The starting design is a nanobody modelled against a putative ankyrin-like protein, which it meets with all three CDR loops and one framework residue.

Target sequence: MTDGLSNEVIAGTFDLARQGRLGPLGEMLDAGVPVDVRNPRGDTLLIIAAYAEQTDVVADLIARGADKDAVNANGQTAVSCAVFRRNEPLLRMLLAAGADQDAGAHTAREVADQFQLTEMRAVLDSY

Starting nanobody: QVQLVETGGGLVQAGGSLRLSCVASGGSGSPELVGWFRQAPGKERDFVAGIWIENGDSYYQDSVKGRFTISRDNAKNTVYLQMNSLKPEDTAVYYCKALAFVGVGRSRIEYVWGRGTLVTVSS

Computed backbone of the complex, before any changes:
């Protein structure tokens, strides 16, 4: 599957996730782009969508069985990105879906504590 | 690695204003999140305000809301803290802190502190 995909197709798929282009992204996934495909920085589509705060894309990727605990080369996860962006609805979605808030080299809790993201810390503590 | 230098501290009377600057220099990465913290004599460092470098979103400790404003000038790699309506309880050493991506391949997050600048508010 991935052996037949060009770097341009993979990069374009990541652009769709970043831009929130849910329809075209779904077409790429239906056509065989793996849901957990990685870019050169180790991101998955889920991590990119979380950082870009594309909540509808995150929901769709979870529904398609994306690895909620994937860790990129920076040690980030979708959960830590939601905390970093101070996006409470996104954080709650990821945690409710069972994402492990302790995954990654730079945990969501550590970031929240270091910069007094108290609302994010309260959400993390409630799960 | 990234270094932070605070300036703008000094002595001011209650009700007065000061503007602090935090200049980032050196290193291969750039800060993503910058905060101001303060430490009064005999106390722990307390958070004051934070700002996201990319989009300028900011947030504040309740005790300074409405009086302090954090801002940034990305062209100068500088974050400011405008402090108005200063009170004696605002007396502290003020530190800036940054979260930055560092290292080869930007594989690590580092937290970097400045050296601090003293603000004294007299009654």
């Amino acid at each position: 599957m991935t052996d037949g995909l060009s770097n341009e197709v993979i990069a374009g798929t990541f652009d769709l996730a970043r831009q929130g282009r849910l329809g075209p992204l779904g077409e790429m996934l239906d056509a065989g782009v793996p849901v957990d495909v990685r870019n050169p920085r180790g991101d998955t589509l889920l991590i990119i969508a979380a950082y870009a705060e594309q909540t509808d894309v995150v929901a769709d990727l979870i529904a398609r069985g994306a690895d909620k605990d994937a860790v990129n080369a920076n040690g980030q996860t979708a959960v830590s990105c939601a905390v970093f962006r101070r996006n409470e609805p996104l954080l709650r979605m990821l945690l409710a879906a069972g994402a492990d808030q302790d995954a990654g080299a730079h945990t969501a809790r550590e970031v929240a504590d270091q910069f007094q993201l108290t609302e994010m810390r309260a959400v993390l503590d409630s799960y | 690695q990234v270094q932070l230098v605070e300036t703008g501290g000094g002595l001011v009377q209650a009700g007065g204003s000061l503007r602090l600057s935090c200049v980032a220099s050196g290193g291969s990465g750039s800060p993503e999140l910058v905060g101001w913290f303060r430490q009064a004599p005999g106390k722990e460092r307390d958070f004051v305000a934070g700002i996201w470098i990319e989009n300028g979103d900011s947030y504040y400790q309740d005790s300074v809301k409405g009086r302090f404003t954090i801002s940034r000038d990305n062209a100068k790699n500088t974050v400011y803290l405008q402090m108005n309506s200063l009170k004696p309880e605002d007396t502290a050493v003020y530190y800036c802190k940054a979260l930055a991506f560092v290292g080869v391949g930007r594989s690590r997050i580092e937290y970097v502190w400045g050296r601090g600048t003293l603000v004294t508010v007299s009654s």

Residues are numbered sequentially along each chain, not by an antibody scheme. The binder's E32, W52 and L99 rest on the target's helical F84, while its L33, K97, L99 and Y111 gather around target F115. In CDR2, binder E54 forms a salt bridge with target R85, and binder Y59 lies against target R86 and L117.

All structures and effects described here are predicted by computer, with no experiment behind them. Each variant carries one mutation in the binder and is compared with the baseline, the best design so far.

What does W52->Y do in CDR2?

Prediction: Computed binding goes up. Tryptophan packs against target F84, R86 and L117. Tyrosine gives up L117 but stays on F84 and hydrogen-bonds to both the F84 backbone and R86. Binder L33 also reaches target F84, and binder D57 gains a salt bridge with target R86. A smaller ring with a hydroxyl seems to suit this partly polar spot. This variant becomes the baseline.

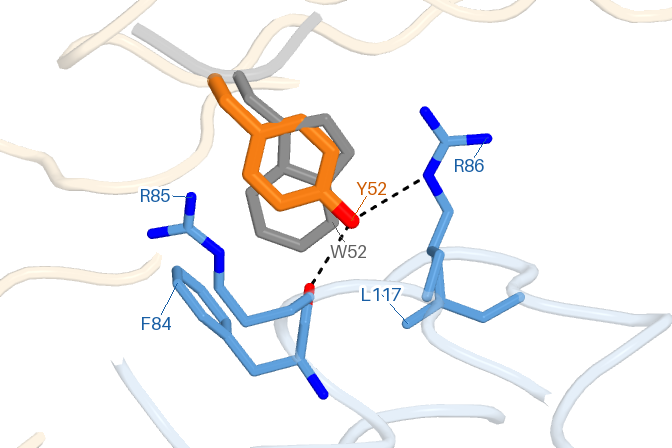
W52->Y is shown near target F84, R85, R86 and L117, with the old side chain gray, the new one orange and the target's residues blue. In every panel, a dashed line is a polar contact in that particular model; the text counts only contacts that most of the models share.

What happens with E32->M in CDR1?

Prediction: Computed binding holds steady. Glutamate and methionine both lie against target F84, so the charge appears to matter little. The baseline keeps E32.

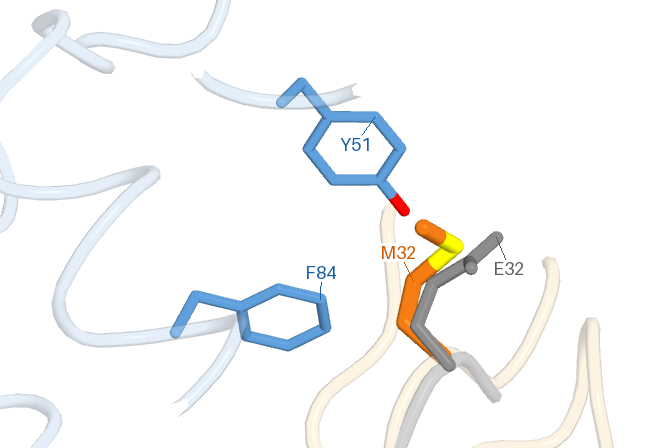
E32->M is shown with target Y51 and F84.

How does L99->Y fare in CDR3?

Prediction: Computed binding drops sharply. Leucine sits against target F115, whereas the tyrosine variant has no reliable placement on the target. A larger, more polar side chain may not fit here.

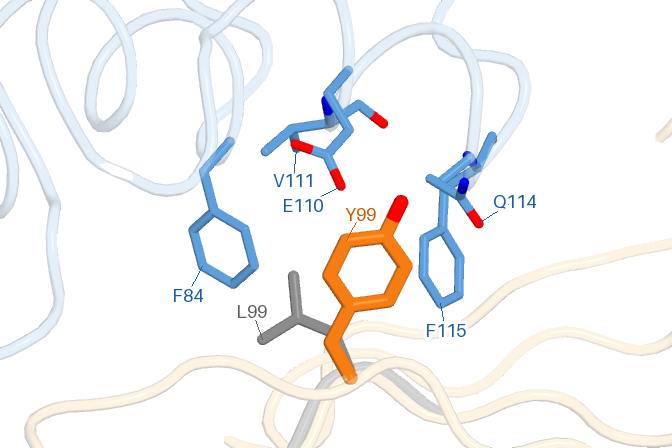
L99->Y, laid onto the baseline's pose, is shown with target F84, V111, Q114 and F115.

What comes of S58->D in CDR2?

Prediction: There is no real change in computed binding. Both side chains only graze target R86, and the added negative charge forms no salt bridge. S58 stays.

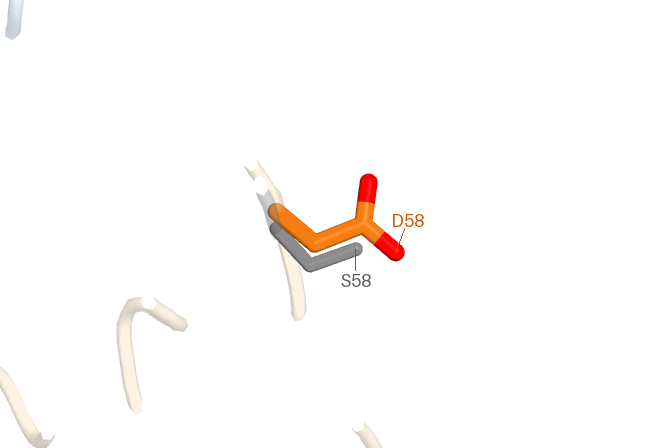
S58->D is shown with no target residue close enough to draw.

What about S107->G in CDR3?

Prediction: This mutation raises computed binding. Serine and glycine alike just brush target A73 and N74. Binder F101 loses its contact with target N74, and binder I109 loses a backbone hydrogen bond to target H106, so the contacts do not explain the gain. Glycine may let the loop bend more comfortably. The baseline now carries Y52 and G107.

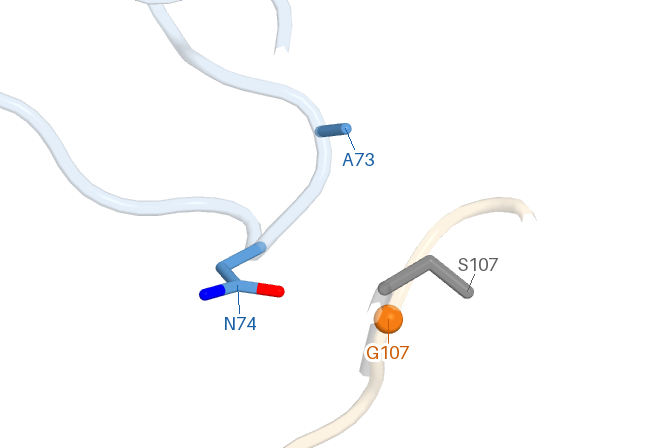
S107->G is shown beside target A73 and N74.

What is the effect of L33->F in CDR1?

Prediction: Computed binding falls steeply. Leucine touches both target F84 and F115, but with phenylalanine the model finds no convincing complex. The ring is probably too bulky for that space.

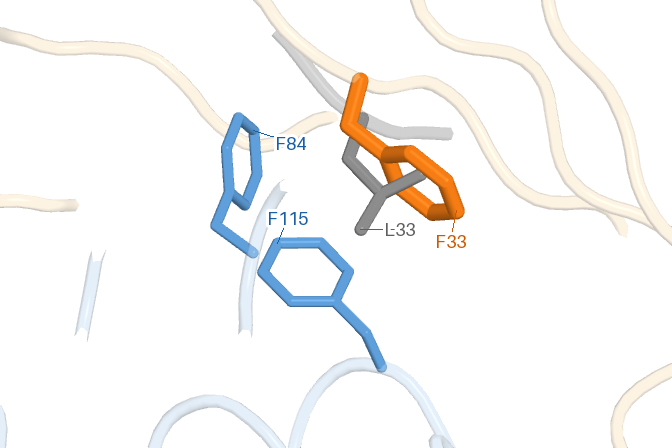
L33->F is shown with target F84 and F115.

How does the design respond to D57->W in CDR2?

Prediction: Computed binding goes far down. Aspartate's salt bridge with target R86 gives way to simple packing, and that arginine also loses its hydrogen bond with binder Y52 and its contact with binder Y59. Binder E32 on target F84 and a restored bond from binder I109 to target H106 do not compensate. The arginine appears to prefer a small, oppositely charged partner here.

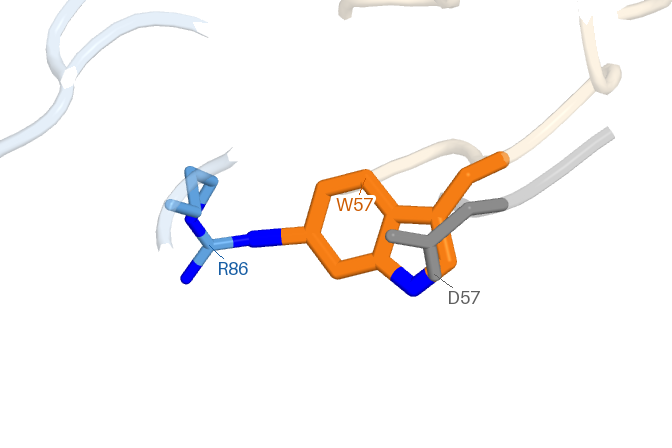
D57->W is shown next to target R86.

What follows from V34->S in CDR1?

Prediction: The loss in computed binding is large. Valine has only a glancing contact with target F115, yet the serine variant cannot be placed with confidence. So slight a contact does not explain this; valine may support the nanobody's own fold.

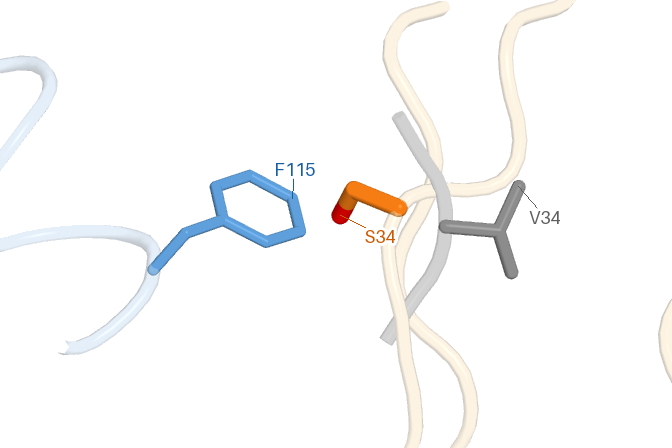
V34->S, laid onto the baseline's pose, is shown with target F115.

What does Y52->K do in CDR2?

Prediction: Computed binding goes down by a wide margin. Tyrosine packs against target R86 and F84 and hydrogen-bonds to both, while lysine yields no dependable pose. It removes the ring and puts positive charge near target R85 and R86, which plausibly repel it.

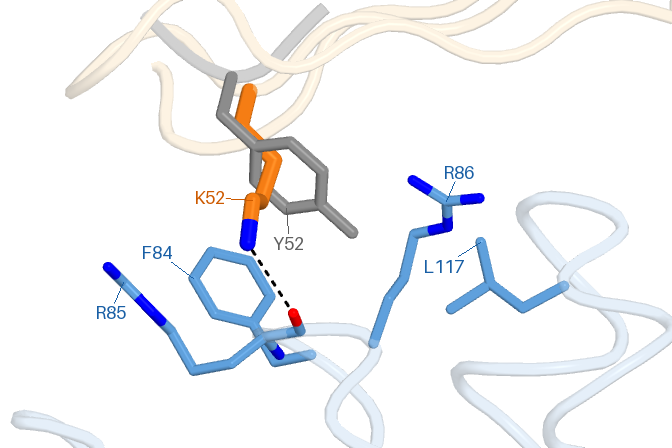
Y52->K is shown with target F84, R85, R86 and L117.

And Y52->R at the same position?

Prediction: Here too, computed binding falls heavily. Tyrosine's contacts with target F84 and R86 give way to an uncertain pose. Arginine can stack and donate hydrogen bonds, but its charge probably suits this basic patch poorly.

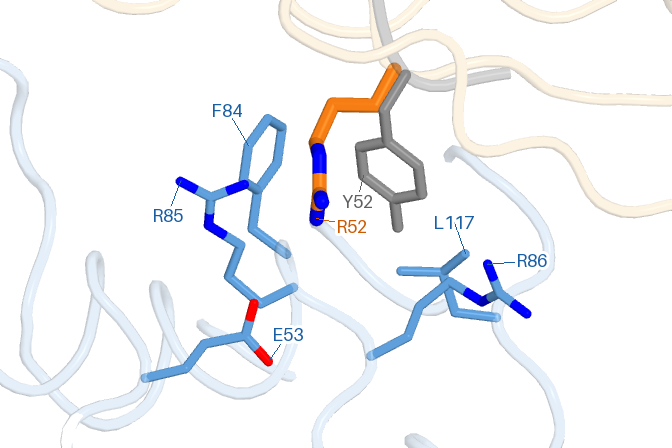
Y52->R is shown with target E53, F84, R85, R86 and L117.

What happens with L33->P in CDR1?

Prediction: Computed binding plunges. No credible complex replaces the one in which leucine spans target F84 and F115. Proline is shorter and constrains the backbone, and either property could be responsible.

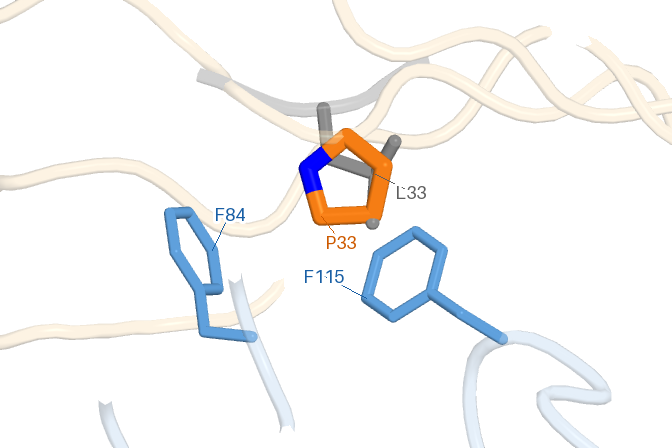
L33->P is shown with target F84 and F115.

How does K97->N fare in CDR3?

Prediction: The result is a steep drop in computed binding. Lysine lies along target F115 and hydrogen-bonds to both the side chain and backbone of target Q114. With asparagine, the binder's placement is unresolved. It is polar too, but likely too short to do these jobs.

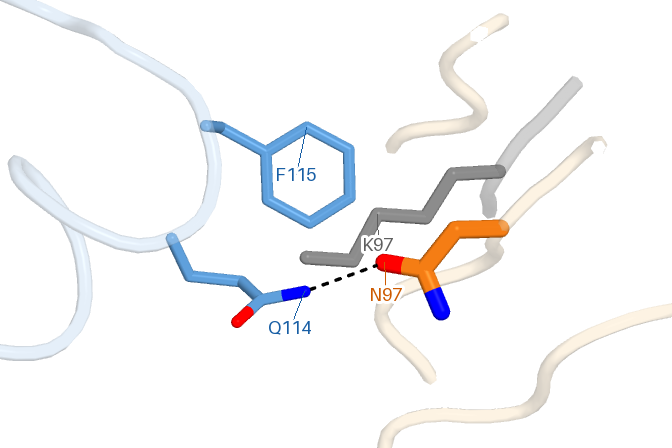
K97->N is shown with target Q114 and F115.

What comes of N55->K in CDR2?

Prediction: Computed binding stays about level. Asparagine hardly meets target R85. Lysine packs against it, bringing like charges together, and forms a salt bridge with target E53. Meanwhile, binder E54 loses its salt bridge with target R85, and binder Y52 its hydrogen bond to target R86. Gains and losses seem to cancel, and N55 stays.

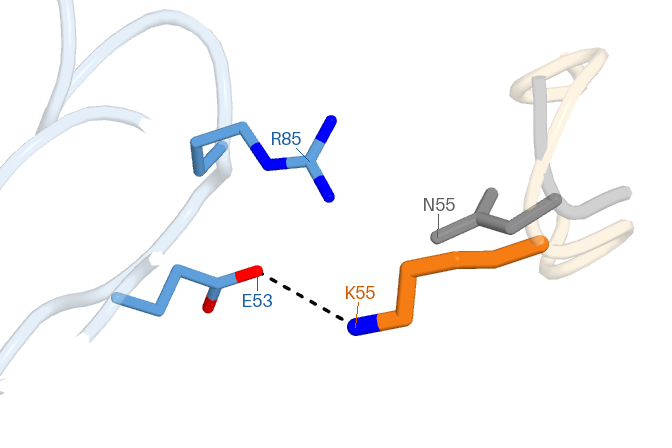
N55->K is shown with target E53 and R85.

What is the effect of L33->V in CDR1?

Prediction: Computed binding declines greatly. Valine still touches target F84 and F115, binder F101 regains target N74, and binder Y52 loses its hydrogen bond to target R86. These small shifts hardly account for the drop. Taken with phenylalanine and proline, the result suggests that leucine's particular length and shape matter.

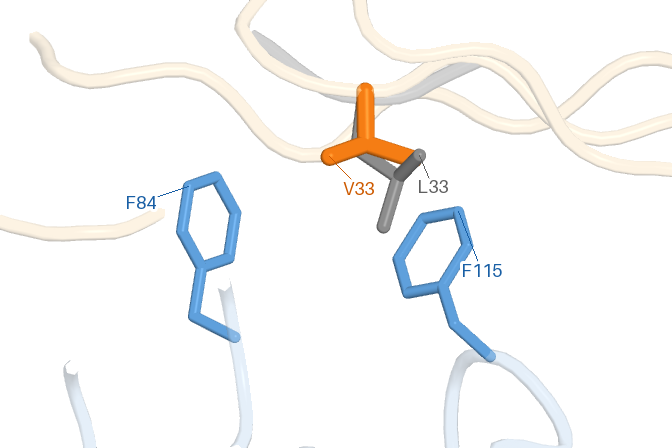
L33->V is shown with target F84 and F115.

What about Y52->F in CDR2?

Prediction: This sends computed binding far down. Removing the hydroxyl takes away tyrosine's means of hydrogen-bonding to target R86 and the F84 backbone, and no trustworthy pose remains. Since the starting tryptophan does allow a complex, the position may favor a ring that carries a polar group.

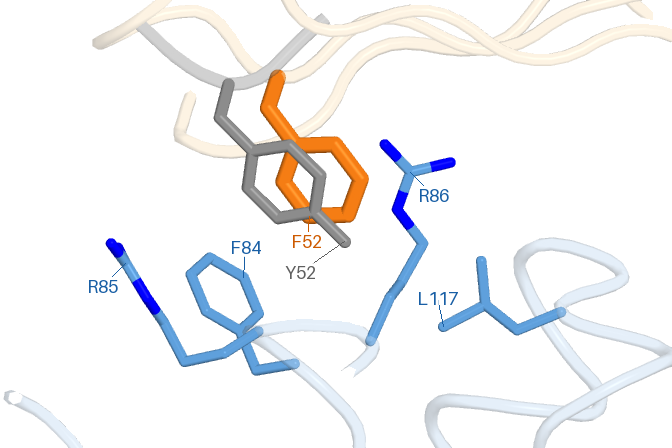
Y52->F is shown with target F84, R85, R86 and L117.

What does Y111->R do in CDR3?

Prediction: Computed binding is much lower. Tyrosine rests on target Q114 and F115, while the arginine variant finds no settled position. A flexible, charged chain is probably a poor substitute for that flat ring.

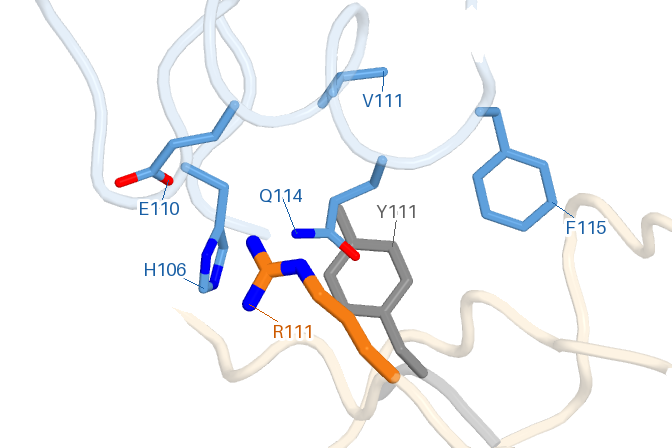
Y111->R is shown with target H106, E110, Q114 and F115.

What follows from S58->A in CDR2?

Prediction: Computed binding is essentially unchanged. Alanine, like serine, merely skims target R86. Along with the aspartate result, this suggests the position contributes little, and the baseline keeps S58.

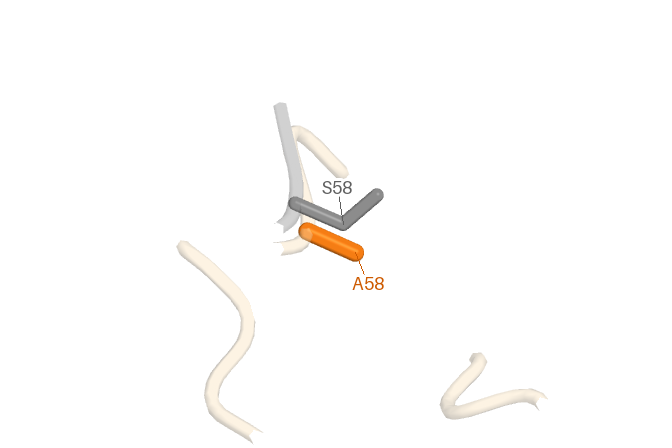
S58->A is shown with no target residue near enough to draw.

How does the design respond to V102->W in CDR3?

Prediction: Computed binding goes up substantially. Valine makes no consistent contact with the target, whereas tryptophan packs against target Y51, Q76, S80, C81, F84 and V111. Its broad ring appears to fill a largely nonpolar hollow among the helices, outweighing the lost hydrogen bond from binder Y52 to target R86. This variant becomes the baseline.

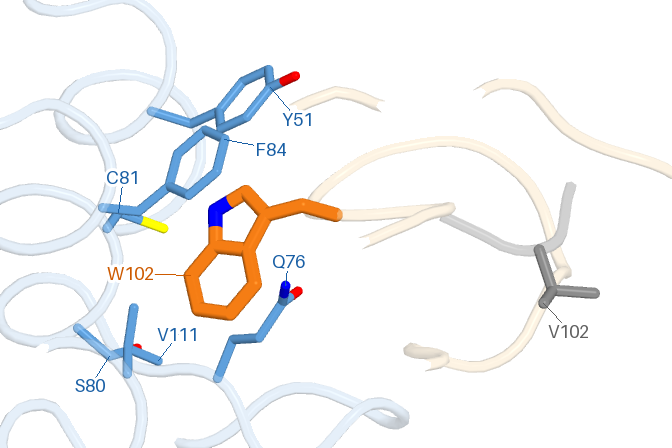
V102->W is shown with target Y51, Q76, S80, C81, F84 and V111, with the old binder laid onto the new pose.

The best design overall is W52->Y/S107->G/V102->W. Its computed binding is far above that of the start, and its interface is modelled with confidence.

Final nanobody: QVQLVETGGGLVQAGGSLRLSCVASGGSGSPELVGWFRQAPGKERDFVAGIYIENGDSYYQDSVKGRFTISRDNAKNTVYLQMNSLKPEDTAVYYCKALAFWGVGRGRIEYVWGRGTLVTVSS

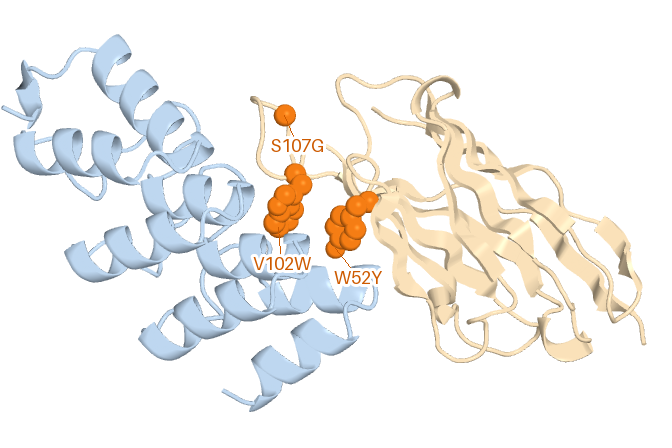
The whole final complex is shown with the target pale blue, the binder pale orange and the side chains that differ from the start as orange spheres.

For this target, the predictions favor a binder that encloses target F84 and F115. That means leucine at binder positions 33 and 99, tyrosine at 111, a long lysine at 97 reaching target Q114, and tryptophan at 102 to fill the hollow beside target F84. At the basic edge formed by target R85 and R86, they favor tyrosine at binder position 52 and aspartate at 57, with binder E54 supplying a further salt bridge. Binder G107 and V34 are also preferred, for less clear reasons, while binder positions 32, 55 and 58 tolerate the mutations tried.

The predictions argue against resizing the two leucines, shortening binder K97, or swapping binder Y111 for arginine, D57 for tryptophan or V34 for serine. At binder position 52, they disfavor both a positive charge and a ring with no polar group.